# Mutating a minibinder against an Actinomycetes ATPase

The target is an ATPase from Actinomycetes, possibly a single domain of it.

Target sequence: MNGGELSVTTPGEREIVLTRSFDAPRHLVFRALTTPELLKRWLGARGWNLVGCEIDLRVGGRWRFVHRGPDGSEMAHGGVYQEVIEPSRLIYTEMFDNQSYEGESLITQLLVEERGMTTLTSSVLYASQEARDTVLQYPMARGVSQSYERLDTVLADLRNRQGDTT

Starting binder: LERLLDLLEEYLEKTPEERGAFWEEYGDEIEEEVEKAREEGIDVSFLSLIAAFGPPGNPIEELEEFLREYRRR

The two are predicted to dock like this:
């Protein structure tokens, strides 16, 4: 069906912007981004499982994800929601446990729906150019793309179960 | 193993700006070689973490230590 390609750009010196389209209405994409049971089905690089997922979806609410990898390694990250506008926009902070660069990032996710397709734009603002450049050395885009491929499947399942919404 | 070491050495020769693109091009092959190394009993857990998230700490230093341990000329 839709094989949207992940686009990665760096429009500012402290920014990474990721854009991907999904073949689903934005209320389903928003639900998949914010529902722990759904997140556990799609979030994470190949071979990693989301084993902890806490979301208090409100301004000032905290979120925290814990991932477990093939050798039993764990990685966790979390932050605080600063804006929640269902179904179109989220703003939240992010820090990784034992992060290799300084400072929080600020993530803005915008969902725009046209003709039954949703484009998700995720804009990540880092505390410095050095932090942003550190992240670009890692396979962040590859990991996000792997997660989004699984999200396609989750969204297709959701559409099938809710395909007669009027 | 030899192919994995070749790939990691090439990665380290890239500039920081080029390293992301290297993962896009060679990531699948690196994962295949990591699995082969794991089946041979080599501890590659740090590479699995790097491939997914970029590890906490200094991943370049960890890669250099790995290459030094298994060194090829």
């Amino acid at each position: 069906m839709n094989g949207g390609e992940l686009s990665v750009t760096t429009p500012g010196e402290r920014e990474i912007v990721l854009t991907r389209s999904f073949d689903a209405p934005r209320h389903l994409v928003f639900r998949a981004l914010t529902t722990p049971e759904l997140l556990k089905r799609w979030l994470g690089a190949r071979g990693w499982n989301l084993v902890g997922c806490e979301i208090d979806l409100r301004v000032g609410g905290r979120w925290r994800f814990v991932h477990r990898g093939p050798d039993g390694s764990e990685m966790a990250h979390g932050g605080v929601y600063q804006e929640v506008i269902e179904p179109s926009r989220l703003i939240y902070t992010e820090m990784f446990d034992n992060q290799s660069y300084e400072g929080e990032s600020l993530i803005t996710q915008l969902l725009v729906e046209e003709r039954g397709m949703t484009t998700l734009t995720s804009s990540v603002l880092y505390a410095s150019q050095e932090a942003r450049d550190t992240v670009l050395q890692y396979p962040m885009a590859r990991g996000v793309s792997q997660s989004y491929e699984r999200l396609d499947t989750v969204l297709a399942d959701l559409r099938n179960r809710q395909g007669d919404t009027t | 193993l030899e192919r994995l070491l070749d790939l990691l050495e090439e990665y380290l020769e890239k500039t920081p700006e080029e390293r992301g693109a290297f993962w896009e091009e060679y990531g699948d092959e690196i994962e295949e070689e990591v699995e082969k190394a794991r089946e041979e009993g080599i501890d590659v857990s740090f590479l699995s973490l790097i491939a997914a998230f970029g590890p906490p700490g200094n991943p370049i230093e960890e890669l250099e230590e790995f290459l030094r341990e298994y060194r090829r000329r």

Every structure and outcome here comes from prediction rather than measurement.

## Round 1: A51→L

How does A51→L change the starting design's binding?

It boosts predicted binding and sets the new baseline. Alanine in binder helix 3 grazes target P139 and R142; leucine also reaches G143, and neighboring binder I50 settles against target P139. The larger side chain probably improves the local fit.

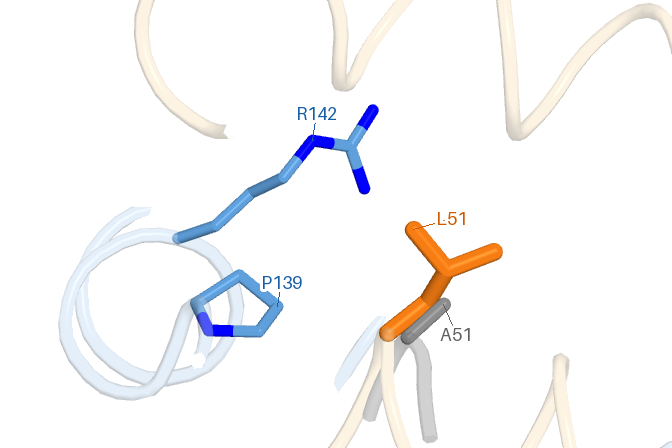
A51→L beside target P139 and R142, with the old side chain gray, the new one orange and target residues blue. Only one of the repeated predictions is pictured each time, with dashes for its possible hydrogen bonds; only those that persist from model to model count as bonds in the text.

## Round 2: A52→Q

Does the A52→Q variant outperform the baseline?

No, it is predicted to underperform and is dropped. This helix 3 position trades contact with target W48 for target A45, and binder S45 loses its backbone hydrogen bond to target D71. A small nonpolar group seems better suited to the tryptophan ring.

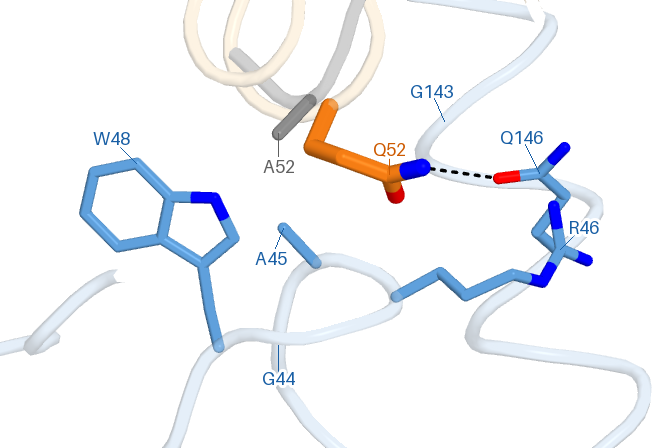
A52→Q among target A45, R46, W48 and Q146.

## Round 3: Y11→H, P16→A, G57→L

Do Y11→H, P16→A and G57→L give the target a stronger partner?

No, an equivalent one in the prediction, so the baseline stays. In helix 1, histidine keeps contact with target Y138 but loses tyrosine's hydrogen bond to Q137. Binder A16 touches target Q137 as proline does. Loop residue 57 shifts its backbone hydrogen bond from target N98 to S100, and binder P56 gains contacts, perhaps offsetting the losses.

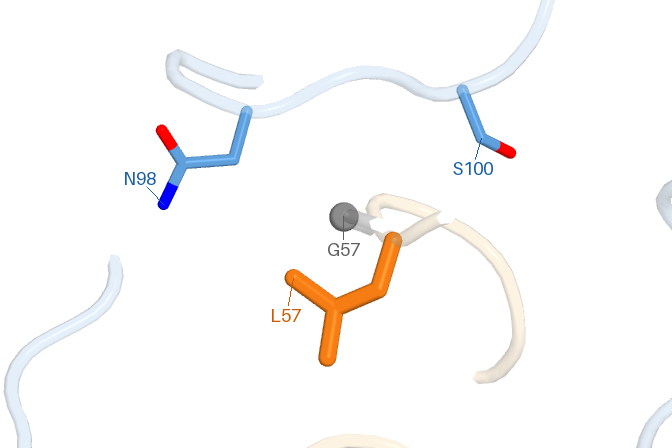
G57→L near target N98 and S100.

## Round 4: R19→Y

If you try R19→Y, what outcome do you anticipate?

A decline in modelled binding, so arginine stays. Tyrosine in helix 2 still lies against target Q137 but lacks arginine's hydrogen bond to it, and binder P16 loses touch with that glutamine. Its amide apparently favors a long, flexible donor.

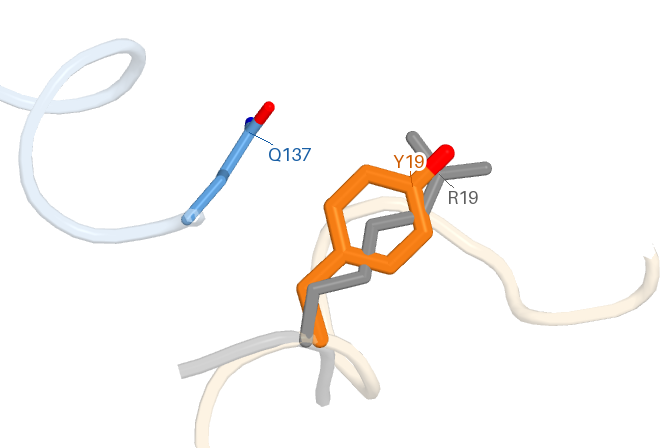
R19→Y beside target Q137.

## Round 5: P55→A, N58→E, I60→L

True or false: P55→A, N58→E and I60→L together change binding very little.

False; predicted binding improves, and all three are kept. Binder loop residue 55 retains target Y138 and a backbone hydrogen bond to S100, but gives up Y101, T134 and V135. Binder residue 58 has no stable contact in either form, and L60 in helix 4 eases away from target Y138. These contacts do not explain the gain.

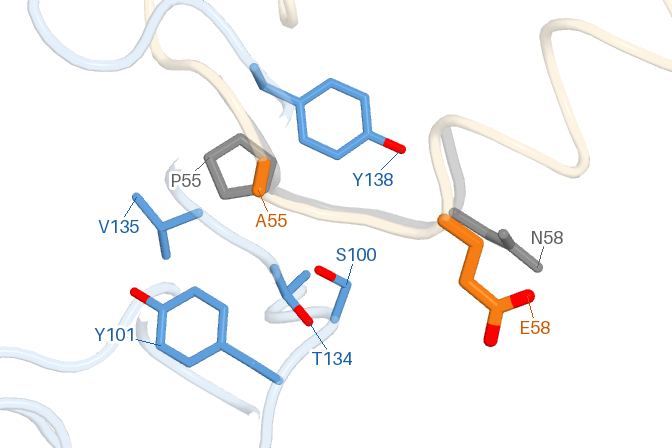
P55→A and N58→E with target S100, Y101, T134, V135 and Y138.

## Round 6: A55→G

What does A55→G do to binding?

It erodes predicted binding, so alanine stays. Glycine preserves the backbone hydrogen bond to target S100 but loses contact with Y138. Removing the methyl group probably costs packing and may loosen the binder's loop.

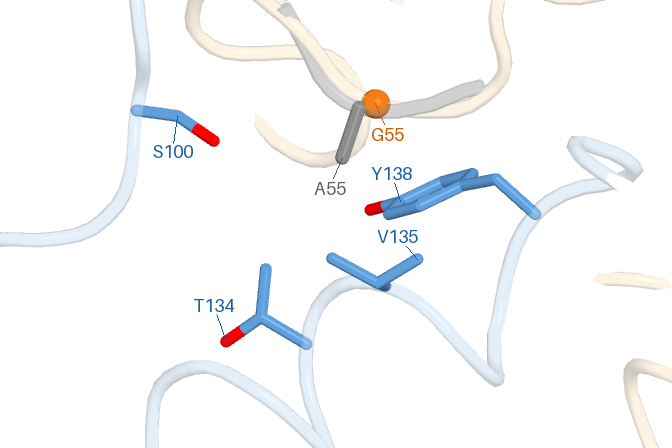
A55→G near target S100, T134, V135 and Y138.

## Round 7: I50→F, F53→L, E58→M

Does a variant with I50→F, F53→L and E58→M beat the baseline?

No, it is predicted to fare far worse and is discarded. In helix 3, F53 touches target W48, H67 and M75, whereas leucine reaches only M75. Binder F50 and, faintly, M58 pick up target Y138, while binder A55 and P59 lose it. Both the missing ring at 53 and crowding around the target tyrosine could contribute.

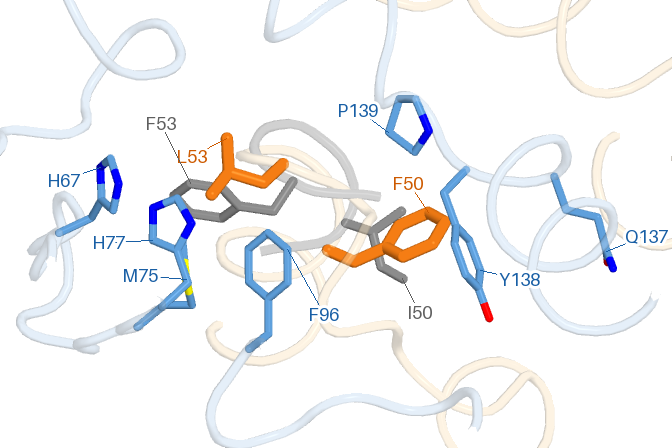
F53→L and I50→F with target H67, M75, Y138 and P139.

## Round 8: G20→R, L51→I, G54→A

Can you check whether G20→R, L51→I and G54→A make a stronger partner?

They make a weaker one by computation, and none is kept. R20 in helix 2 hydrogen-bonds to the backbone of target V8 and touches L136. Binder I51 meets target P139, and loop residue A54 presses against target Y138 and M140. However, binder I50 and A55 lose target P139 and Y138, respectively. The new contacts may displace better ones, though no single mutation can be blamed.

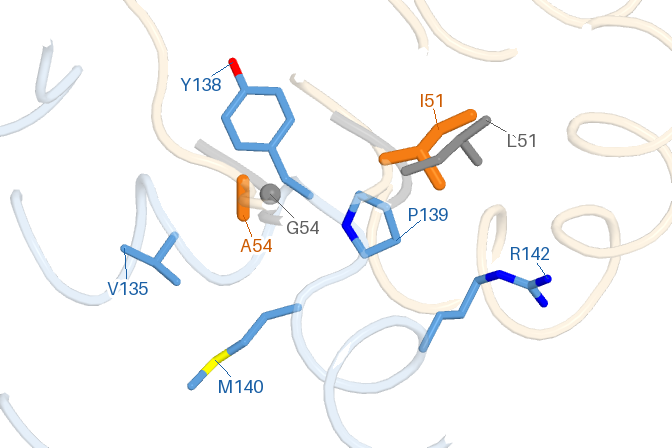
G54→A and L51→I beside target Y138, P139 and M140.

## Round 9: Y11→F, L49→M

What do you expect from Y11→F with L49→M?

An improvement in predicted binding, and both join the baseline. Without its hydroxyl, binder residue 11 exchanges a hydrogen bond to the backbone of target Q137 for packing against Y138. Methionine in helix 3 touches target W48 and M75, as leucine does. Better nonpolar fit at either site is plausible.

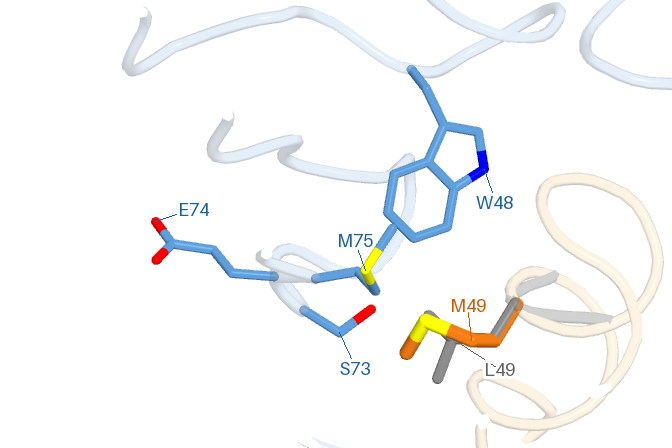
L49→M with target W48, S73, E74 and M75.

## Round 10: F11→P, E31→K, G57→F

True or false: F11→P, E31→K and G57→F make little difference to binding.

False; predicted binding deteriorates sharply, and the baseline stands. Proline loses target Y138 and may distort helix 1. Lysine in helix 2 removes salt bridges to target R46 and R142 and puts positive charge near both. Binder F57 keeps the backbone hydrogen bond to target S100 and adds contact with N98. The first two mutations are the likelier causes, but neither is tested alone.

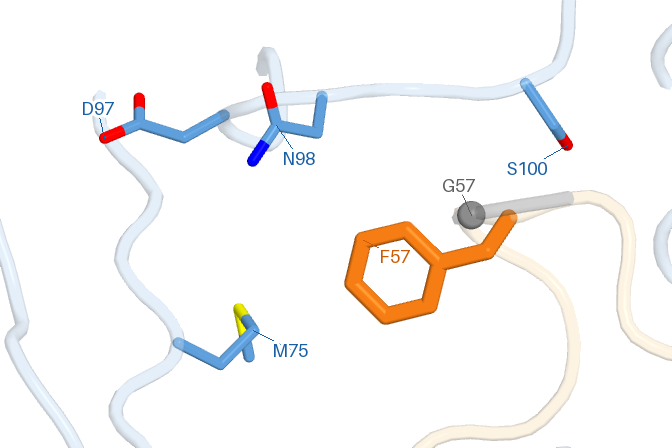
G57→F near target M75, D97, N98 and S100.

## Round 11: W23→Y

How does W23→Y affect binding?

It greatly erodes predicted binding, so tryptophan stays. Both rings in helix 2 lie against target Y138 and P139, but only tryptophan hydrogen-bonds to the Q137 backbone. Its indole seems to combine a broad surface with a well-placed donor in a way tyrosine cannot.

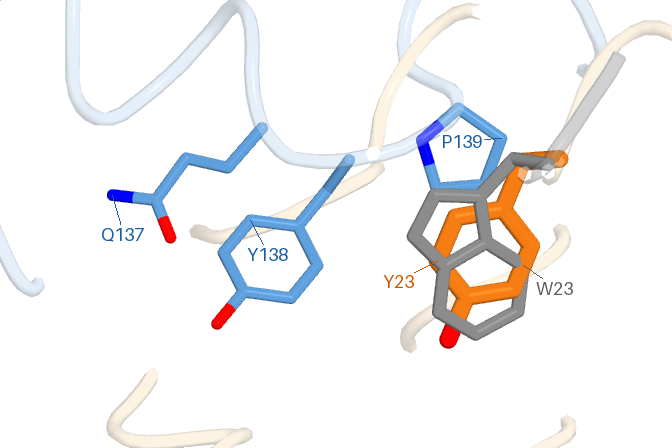
W23→Y beside target Q137, Y138 and P139.

## Round 12: T15→A, E39→A, S48→D

Does combining T15→A, E39→A and S48→D outperform the baseline?

No, the designs are predicted to perform alike, and the baseline stays. Binder positions 15 and 39 make no lasting target contact. In helix 3, aspartate sits more snugly against target W48 and P70 but approaches the negative D71, so repulsion may cancel the extra packing.

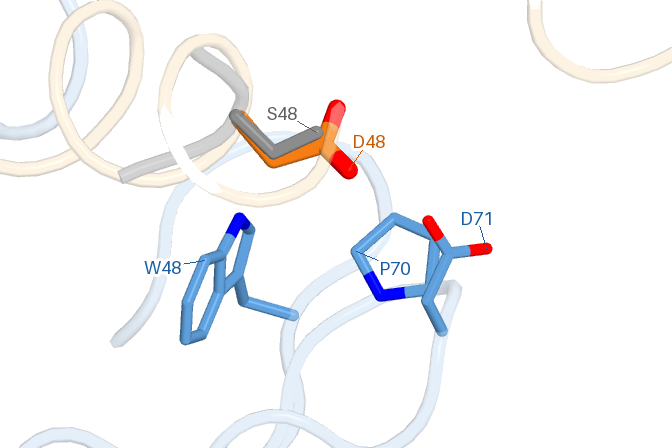
S48→D with target W48, P70 and D71.

## Round 13: E35→D, L63→I, E65→R

Does the target get a stronger partner from E35→D, L63→I and E65→R?

Yes, a stronger one is predicted, and all three carry forward. In helix 2, D35 forms a salt bridge to target R46 that glutamate lacks, and binder E31 now also packs against that arginine. Positions 63 and 65 in helix 4 have no consistent target contact. The bridge is the likeliest explanation, though its effect is not isolated.

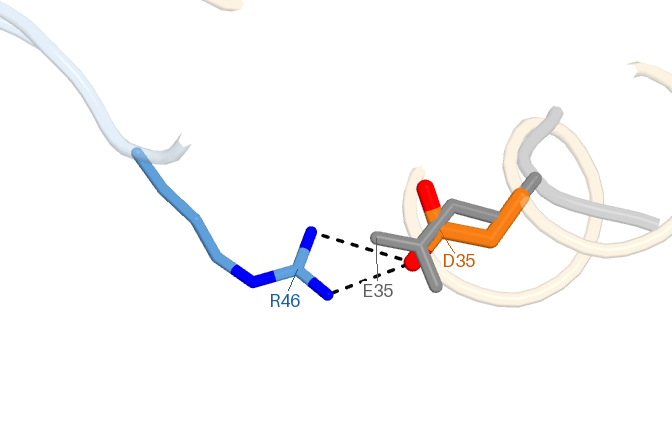
E35→D beside target R46.

## Round 14: S45→A, S48→D

What happens to binding if you pair S45→A with S48→D?

Essentially no change is predicted, and neither is adopted. Binder residue 45 in helix 3 loses its backbone hydrogen bond to target D71. Binder D48 adds contact with target W48 but again brings like charges together. Gains and losses may balance.

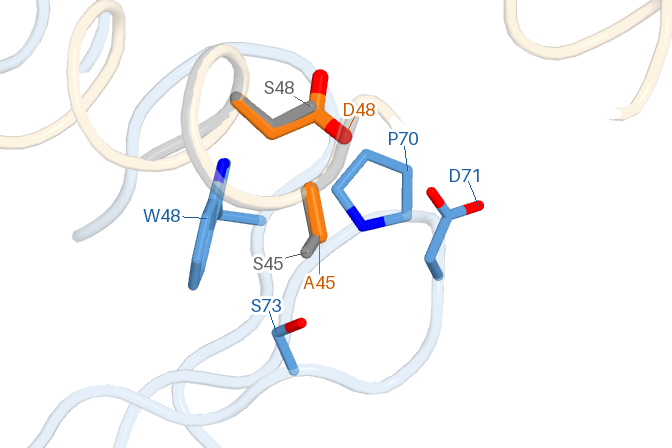
S48→D and S45→A near target W48, P70, D71 and S73.

## Round 15: S45→A

True or false: S45→A alone changes binding very little.

True, as modelled, and serine stays. Alanine rests against target D71 without the backbone hydrogen bond, while binder R38 gains a salt bridge to that aspartate, possibly compensating.

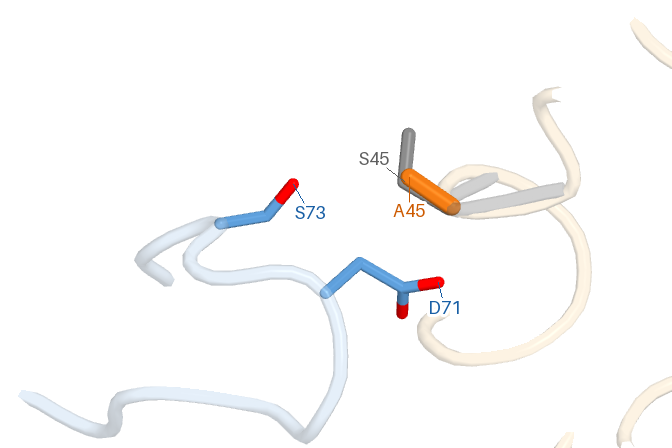
S45→A beside target D71 and S73.

## Round 16: S45→A, E62→D

How do S45→A and E62→D together change binding?

They leave predicted binding as is and are not kept. Position 62 in helix 4 has no stable target contact either way. Target D71 again loses its hydrogen bond with binder residue 45, but gains polar contacts with binder R38 and S48, suggesting that its partners are interchangeable.

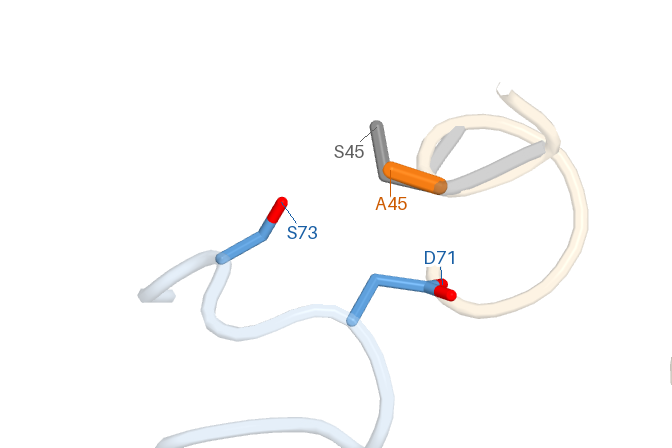
S45→A with target D71 and S73.

## The final design

The best design comes from round 13 and is predicted to bind far better than the start, with a confidently modelled interface. It carries Y11→F, E35→D, L49→M, A51→L, P55→A, N58→E, I60→L, L63→I and E65→R.

Final sequence: LERLLDLLEEFLEKTPEERGAFWEEYGDEIEEEVDKAREEGIDVSFLSMILAFGAPGEPLEEIERFLREYRRR

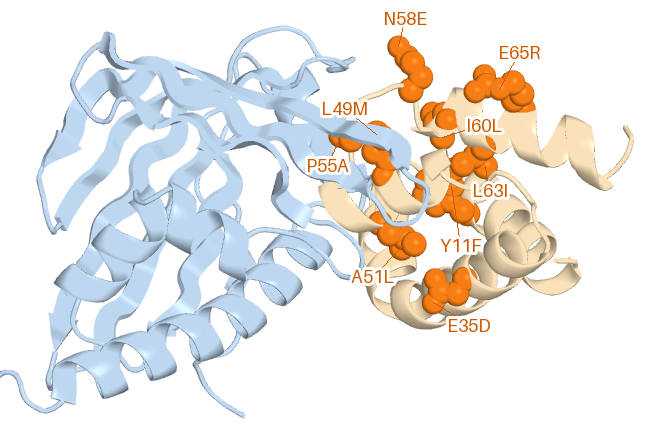
The final complex, with the target pale blue, the binder pale orange and the changed side chains as orange spheres.

## What this target wants from a binder

The predictions favor nonpolar cover for two target patches. Y138 and P139 are met by binder F11, W23, I50 and P59, with leucine preferred to alanine at nearby 51. Target W48, H67 and M75 are met by binder M49, a small A52 and an aromatic F53.

They also favor hydrogen bonds from binder R19 and W23 to target Q137, and acidic side chains at binder 28, 31 and 35 facing target R46 and R142. In the binder's loop, alanine suits 55, while the G57 backbone engages target N98 and S100. Binder positions 45 and 48 tolerate the substitutions tried.

The predictions argue against tyrosine at binder 19 or 23, glutamine at 52 and glycine at 55. Proline at 11, lysine at 31, leucine at 53 and extra bulk at 20, 50 or 54 also look worth avoiding, though that evidence comes only from combined mutations.